# Nanobody design against proteasome subunit beta type-3

The target was proteasome subunit beta type-3 from black spruce (Picea mariana), part of the cell's protein-degrading machinery. The site was a helical surface mixing hydrophobic and positively charged side chains. All structures and changes in binding described here were computed, and none was measured.

Target sequence: MSIFEYNGSALVAMVGKNCFAIASDRRLGVQLQTIATDFQRIFKIHDKLYVGLSGLATDVQTLYQRFAFRHKLYQLREERNMRPETFASLVSALLYEKRFGPYFCQPVIAGLGEDDKPFICTMDSIGAKELAKDFVVAGTAAESLYGACESMYKPDMEPEELFETISQALLSSIDRDCLSGWGGHVYVVSPNQVIERTLKGRMD

Starting nanobody: EVKLVESGGGLVQPGGSLRLSCAASGSTFSDLQMGWYRQTPGKQRDLVADIYKDGAAFYGDSVKGRFTISRDNTKNTVYLQMNSLKPEDTAVYYCYGLSLDLREYWGQGTQVTVSS

A model of the two together, with the target as the first chain:
């Protein structure tokens, strides 16, 4: 079992019409043993920019702190928020700096760029970027997530439909991955609203 | 916990020089991003300069070439050497620190007045 599988995770982002969604599971585990069920993998960098961090949980917290610090310094110097493309390049550079002793983390970046154009991106652990027009996936559930997204995704979804689509892709995929689960957390971000919901994996 | 105290402000003629100091007490000064901001009445604070813990510096366009920021991590102090001062440099100058976990520290400010 690789170090990327030690904690387990499911992470997905999708592009809609002038919006994006990003979602993750909530499990913190040690191999097959679940330790917590409200673990945070998605972090807001600013109102129009979110990052999800899959992989080793201790690296998730460390990397978020570093990314948030660098974004804050940019805000102070430039007197504006980073665009998602700029943030993705920063993240890529920070990961590549440690290529010979890397963090065991794969980020997913989602945001609204110039003219509120949605942007999503994923990376390997040393910062090789993968851009997509539709969706990106990460975590131990990535193969199942990709399959669900391929089946369910449609271009130009409005925020409500995008929410339903990403939620079903997430929930169906964590059911097939013993290293992820316990429902999910979903953000759908458009220029004028944010939908934030906690998904339940059980009926009570 | 970090406390920042500025000193060195005052009245100076155009073309003159001043050196501001900011002494930090408490906490791990050497881990902070340090800098100087200034504010004139009725305007927003402007970044003057900041400096990484390793000494790399960044300057605002209006002061580049005239001001120099430096830090002495053994004395927990950051300095701003201001040369070729202009009336436009008249402001309250604030010392600023930013920790890795995004805690912000501000000094009380020191007045710099550049006039004949």
């Amino acid at each position: 079992m690789s170090i990327f599988e030690y904690n387990g995770s499911a992470l997905v982002a999708m592009v809609g019409k002038n919006c994006f969604a990003i979602a993750s599971d909530r499990r913190l585990g040690v191999q097959l043993q679940t330790i917590a069920t409200d673990f945070q993998r998605i972090f807001k960098i600013h109102d129009k920019l979110y990052v999800g961090l899959s992989g080793l949980a201790t690296d998730v917290q460390t990397l978020y702190q570093r990314f948030a610090f660098r974004h804050k310094l940019y805000q102070l110097r430039e007197e504006r928020n980073m665009r998602p493309e700029t943030f993705a390049s920063l993240v890529s550079a920070l990961l590549y700096e440690k290529r010979f002793g890397p963090y065991f983390c794969q980020p997913v970046i989602a945001g609204l760029g110039e003219d509120d154009k949605p942007f999503i991106c994923t990376m390997d652990s040393i910062g090789a970027k993968e851009l997509a027009k539709d969706f990106v996936v990460a975590g131990t559930a990535a193969e199942s997530l990709y399959g669900a997204c391929e089946s369910m995704y449609k271009p130009d979804m409005e925020p409500e439909e995008l929410f339903e689509t990403i939620s079903q892709a997430l929930l169906s995929s964590i059911d097939r991955d013993c290293l992820s689960g316990w429902g999910g957390h979903v953000y759908v971000v458009s220029p004028n609203q944010v939908i934030e919901r906690t998904l339940k994996g059980r009926m009570d | 916990e970090v406390k920042l105290v500025e000193s060195g402000g005052g009245l100076v003629q155009p073309g003159g020089s001043l050196r501001l100091s900011c002494a930090a007490s408490g906490s791990t000064f050497s881990d902070l991003q340090m800098g100087w901001y200034r504010q004139t009445p009725g305007k927003q604070r402007d970044l003057v300069a900041d400096i990484y813990k390793d000494g790399a510096a960044f300057y605002g366009d209006s002061v580049k070439g005239r001001f120099t920021i430096s830090r002495d991590n053994t004395k927990n102090t950051v300095y701003l050497q201001m040369n070729s001062l202009k009336p436009e440099d008249t402001a309250v100058y604030y010392c600023y620190g930013l920790s890795l976990d995004l805690r912000e520290y501000w000094g009380q400010g020191t007045q710099v007045t550049v006039s004949s």

Numbering is sequential along each chain, not by an antibody scheme. In the starting model, the binder's CDR3 residues L98, L100 and L102 covered the area around target F69, while Y96 met target L76 and E104 formed a salt bridge with target K72. Binder Q33 lay against target F69 and L73, and binder L47, D50, Y52 and F58 surrounded target R77. This design served as the first lead.

Mutant 1. Y52R in CDR2 with D101S in CDR3 was predicted to bind far more weakly. Y52 had rested on target L73 and R77, hydrogen-bonding to the latter, while D101 only grazed target Q65. The mutant had no reliable pose. An arginine near R77 may have been repelled, but neither substitution was tested alone.

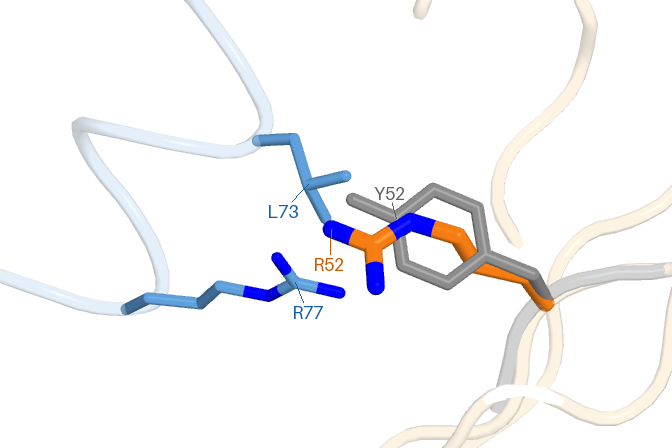
Y52R laid onto the earlier pose near target L73 and R77, with the old side chain gray, the new one orange and target residues blue. Throughout, dashed lines are the polar contacts of just the one model drawn; some don't hold up in repeat predictions, and the text doesn't count them.

Mutant 2. S99N in CDR3 gave a predicted loss. The serine had only brushed target F69, yet with asparagine the complex could not be modelled confidently. So marginal a contact does not explain the result.

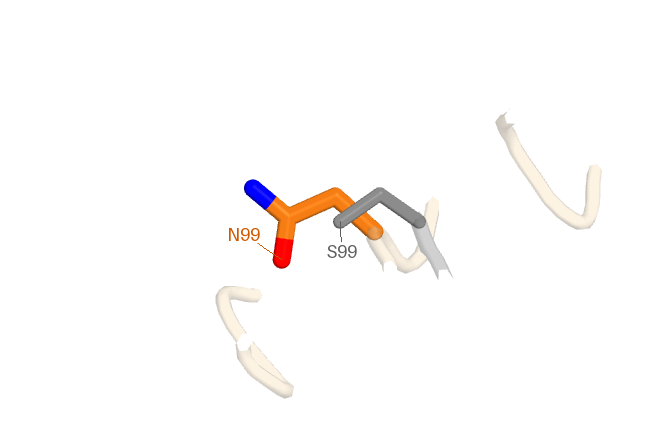
S99N, with no target residue close enough to be drawn.

Mutant 3. A57P in CDR2 with S99N left predicted binding about the same, and neither was kept. Position 57 had no consistent target contact, and N99 brushed F69 as serine had. Binder Y52 moved from target L73 and R77 to F69, and binder D101 gained a hydrogen bond to Q65. Compared with mutant 2, the proline appeared to offset the cost of asparagine.

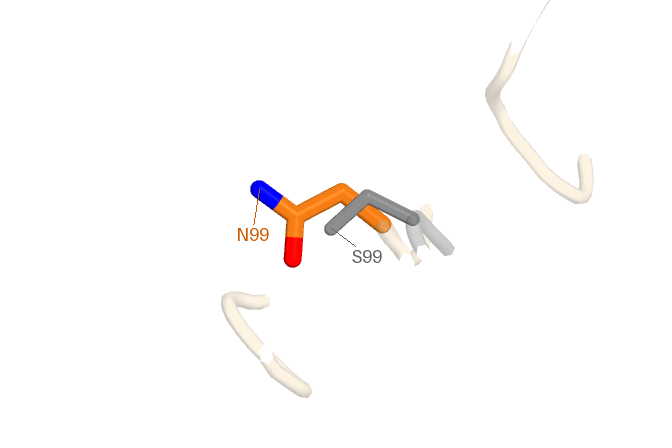
S99N, with no target residue near enough to show.

Mutant 4. K53G with F58D, both in CDR2, was computed to be strongly unfavorable. K53 had made no lasting contact, but F58 had lain against target R77. No dependable pose emerged. Aspartate may have been a poor replacement for a ring that can stack on arginine, or glycine may have loosened the loop.

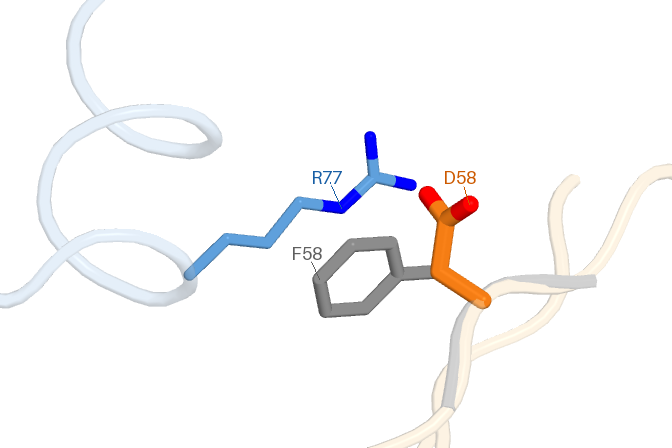
F58D laid onto the earlier pose beside target R77.

Mutant 5. Q33L in CDR1 with L100S in CDR3 was predicted to bind more tightly and became the current lead. Q33 had contacted target F69 and L73, whereas L33 contacted only L73, a suitably hydrophobic partner. L100 had rested on target Q65 and F69, which the smaller serine only skimmed. Binder Y52 again moved to F69, giving up L73 and R77, hydrogen bond included. The gain could not be assigned to either substitution alone.

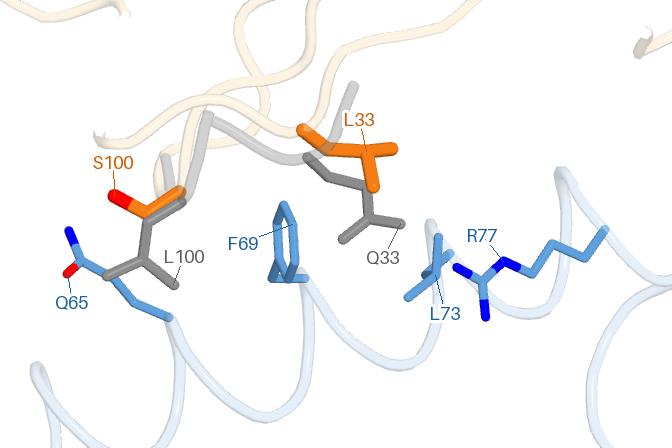
Q33L and L100S with target Q65, F69, L73 and R77.

Mutant 6. L33M in CDR1 with E104D in CDR3 produced a large predicted loss. Methionine kept the contact with target L73, but the shorter aspartate lost the salt bridge to target K72 and hardly reached it. The pose shifted, and binder L102 also came away from K72. The lost bridge was the likelier cause, though it was not isolated.

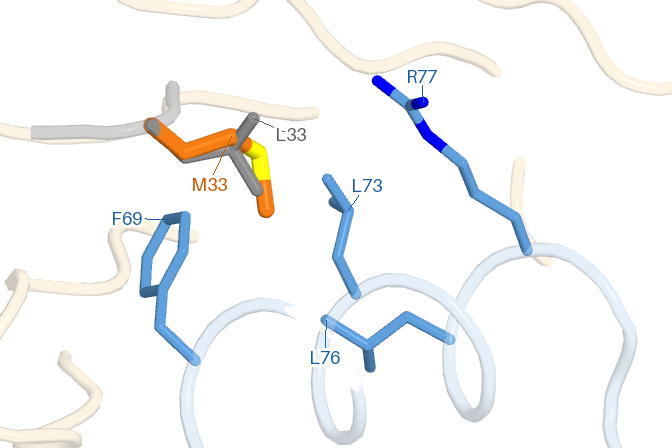
L33M with target F69, L73, L76 and R77.

Mutant 7. Y96Q with L98F, both in CDR3, was predicted to bind much worse. Y96 had covered target L76, while glutamine made only glancing contact with K72. F98 still met target F69 and K72, but the binder adopted a different pose. Losing the aromatic cover on L76, adding bulk at 98, or both could have been responsible.

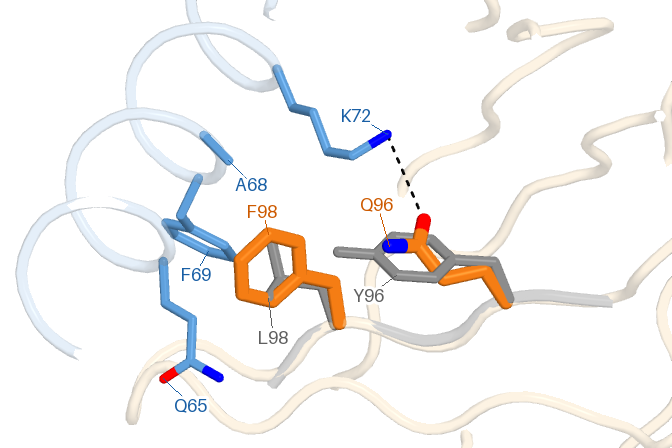
L98F and Y96Q with target Q65, A68, F69 and K72, the old binder laid onto the new pose.

Mutant 8. S99N, now alone on the current lead, was again computed to be unfavorable. Both side chains only brushed target F69, so the contacts offered no explanation. The CDR3 loop may simply have accommodated serine better.

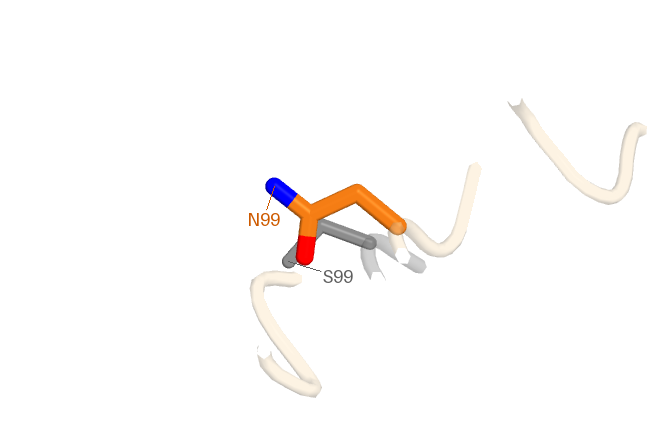
S99N, with no target residue within drawing range.

Mutant 9. L98Q with S100M in CDR3 was predicted to bind far more weakly. L98 had nestled against target F69 and K72, while S100 had been peripheral. The mutant could not be placed with confidence. A polar amide probably suited the phenyl ring and lysine's hydrocarbon stem less well than leucine did, although methionine may have contributed.

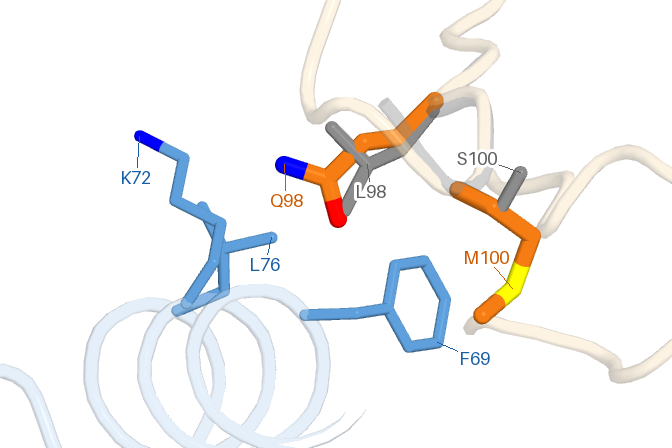
L98Q and S100M laid onto the earlier pose near target F69, K72 and L76.

Mutant 10. A57P in CDR2 with R103T in CDR3 gave a predicted gain, and both were carried forward. Neither position consistently touched the target before or after, so any benefit was presumably indirect. Proline may have stiffened CDR2, and removing arginine may have eased repulsion from the positive site.

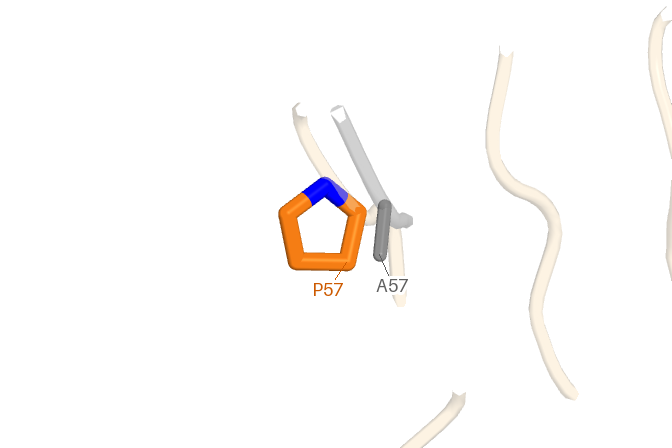
A57P, with no target residue close enough to appear.

Mutant 11. Y52K in CDR2 made little difference to predicted binding and was not kept. The tyrosine had lain on target F69, whereas lysine only skimmed L73 and R77. The ring therefore seemed dispensable in this lead. That a positive charge was tolerated here also cautions against blaming mutant 1 on charge alone.

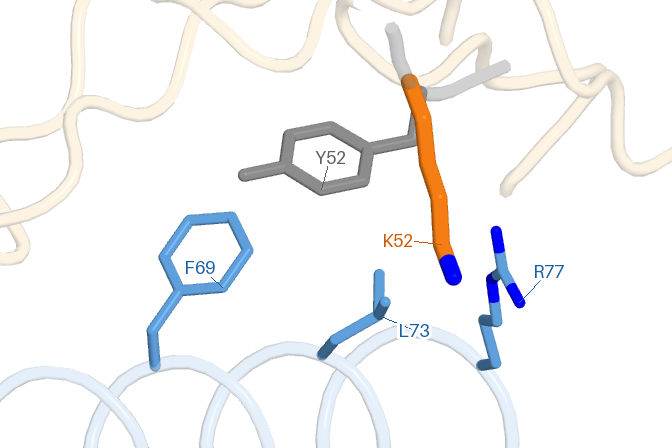
Y52K with target F69, L73 and R77.

Mutant 12. D50K in CDR2 with L98F in CDR3 was computed to be highly unfavorable. D50 had formed a salt bridge with target R77, and L98 had contacted F69 and K72. No credible pose remained. Lysine facing arginine would turn attraction into repulsion, but L98F, also present in mutant 7, may have shared the blame.

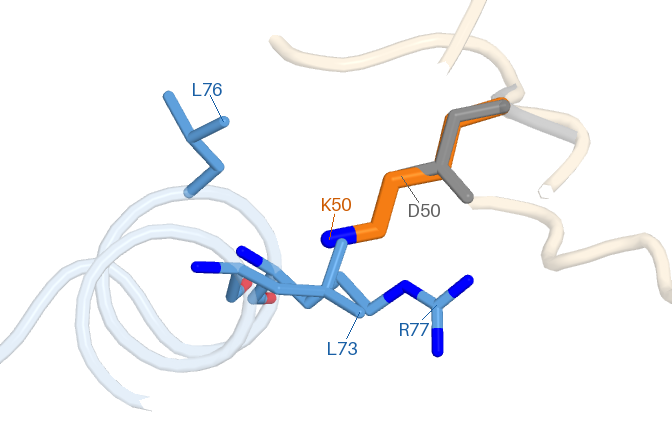
D50K laid onto the earlier pose near target L73, L76 and R77.

Mutant 13. D50E alone in CDR2 brought a large predicted loss. Glutamate retained the charge that had paired with target R77, yet the pose became uncertain. This suggested that the position needed aspartate's short reach as well as its charge.

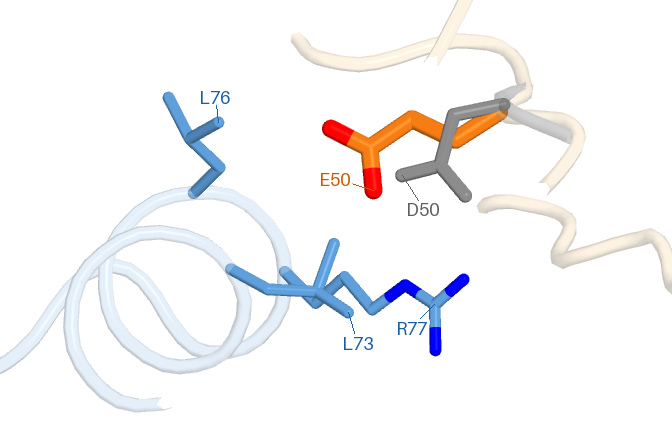
D50E laid onto the earlier pose near target L73, L76 and R77.

Mutant 14. G55E in CDR2 was predicted to bind better and became the current lead. Glycine had made no regular contact, whereas glutamate formed a salt bridge with target R70. Binder D50 also settled more closely against R77. Pairing a previously unengaged positive charge was the likely source of the gain.

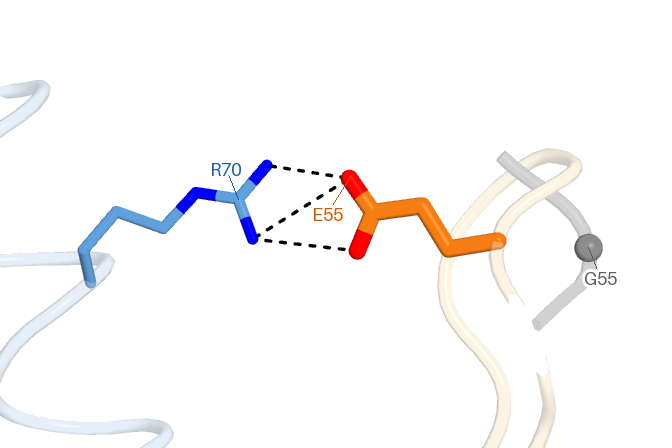
G55E with target R70, the old binder laid onto the new pose.

Mutant 15. S100H in CDR3 left predicted binding essentially unchanged, so serine stayed. Histidine rested against target F69, where serine had only skimmed Q65 and F69. Fuller contact at this position brought no evident benefit.

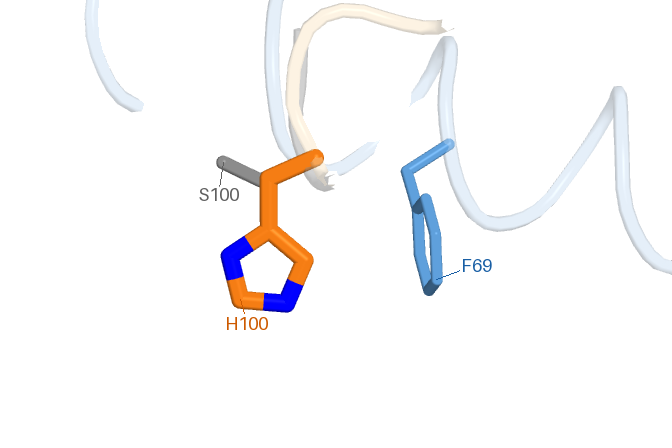
S100H beside target F69.

Mutant 16. L33W in CDR1 with S100W in CDR3 was predicted to bind more weakly. W33 spread beyond target L73 to F69 and L76, and W100 lay against Q65, but binder D50 lost its close packing with R77. The bulky rings may have disturbed the fit despite touching more of the target.

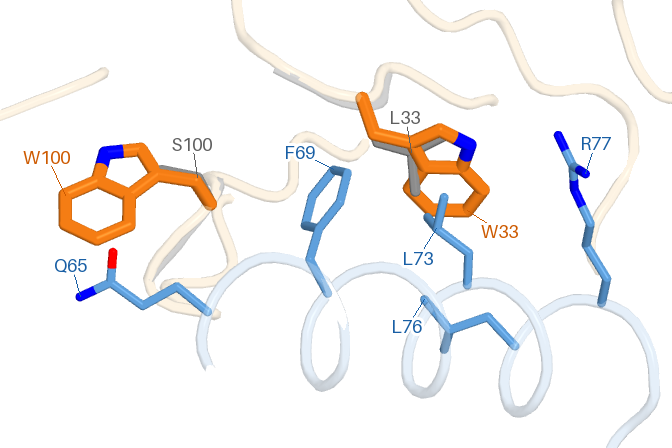
L33W and S100W with target Q65, F69, L73, L76 and R77.

The best design overall was mutant 14, carrying Q33L, G55E, A57P, L100S and R103T. It was predicted to bind far better than the start, and its interface was modelled with confidence.

Final sequence: EVKLVESGGGLVQPGGSLRLSCAASGSTFSDLLMGWYRQTPGKQRDLVADIYKDEAPFYGDSVKGRFTISRDNTKNTVYLQMNSLKPEDTAVYYCYGLSSDLTEYWGQGTQVTVSS

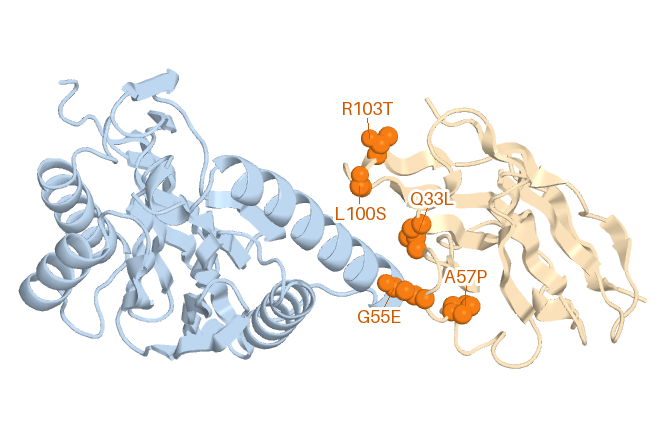
The final complex, with the target pale blue, the binder pale orange and side chains that differ from the start as orange spheres.

For this target, the predictions favored a hydrophobic core accompanied by well-placed acids. Binder D50 paired with target R77, E55 with R70 and E104 with K72. The evidence was clearest for aspartate at 50 and glutamate at 55, each tested by a single substitution. In the core, binder L33 met target L73, Y96 covered L76, and L98 and L102 lay against F69 and K72, while L47 and F58 flanked R77. Binder Y52 ended on F69 and R70, though positions 52 and 100 both tolerated some change. P57 and T103 were favored as a pair without steady target contact.

The predictions argued against lengthening or reversing the acid at 50, and against asparagine at 99. Less certainly, because the substitutions came in pairs, they disfavored shortening E104, making positions 58, 96 or 98 more polar, enlarging L98, and placing tryptophans at both 33 and 100.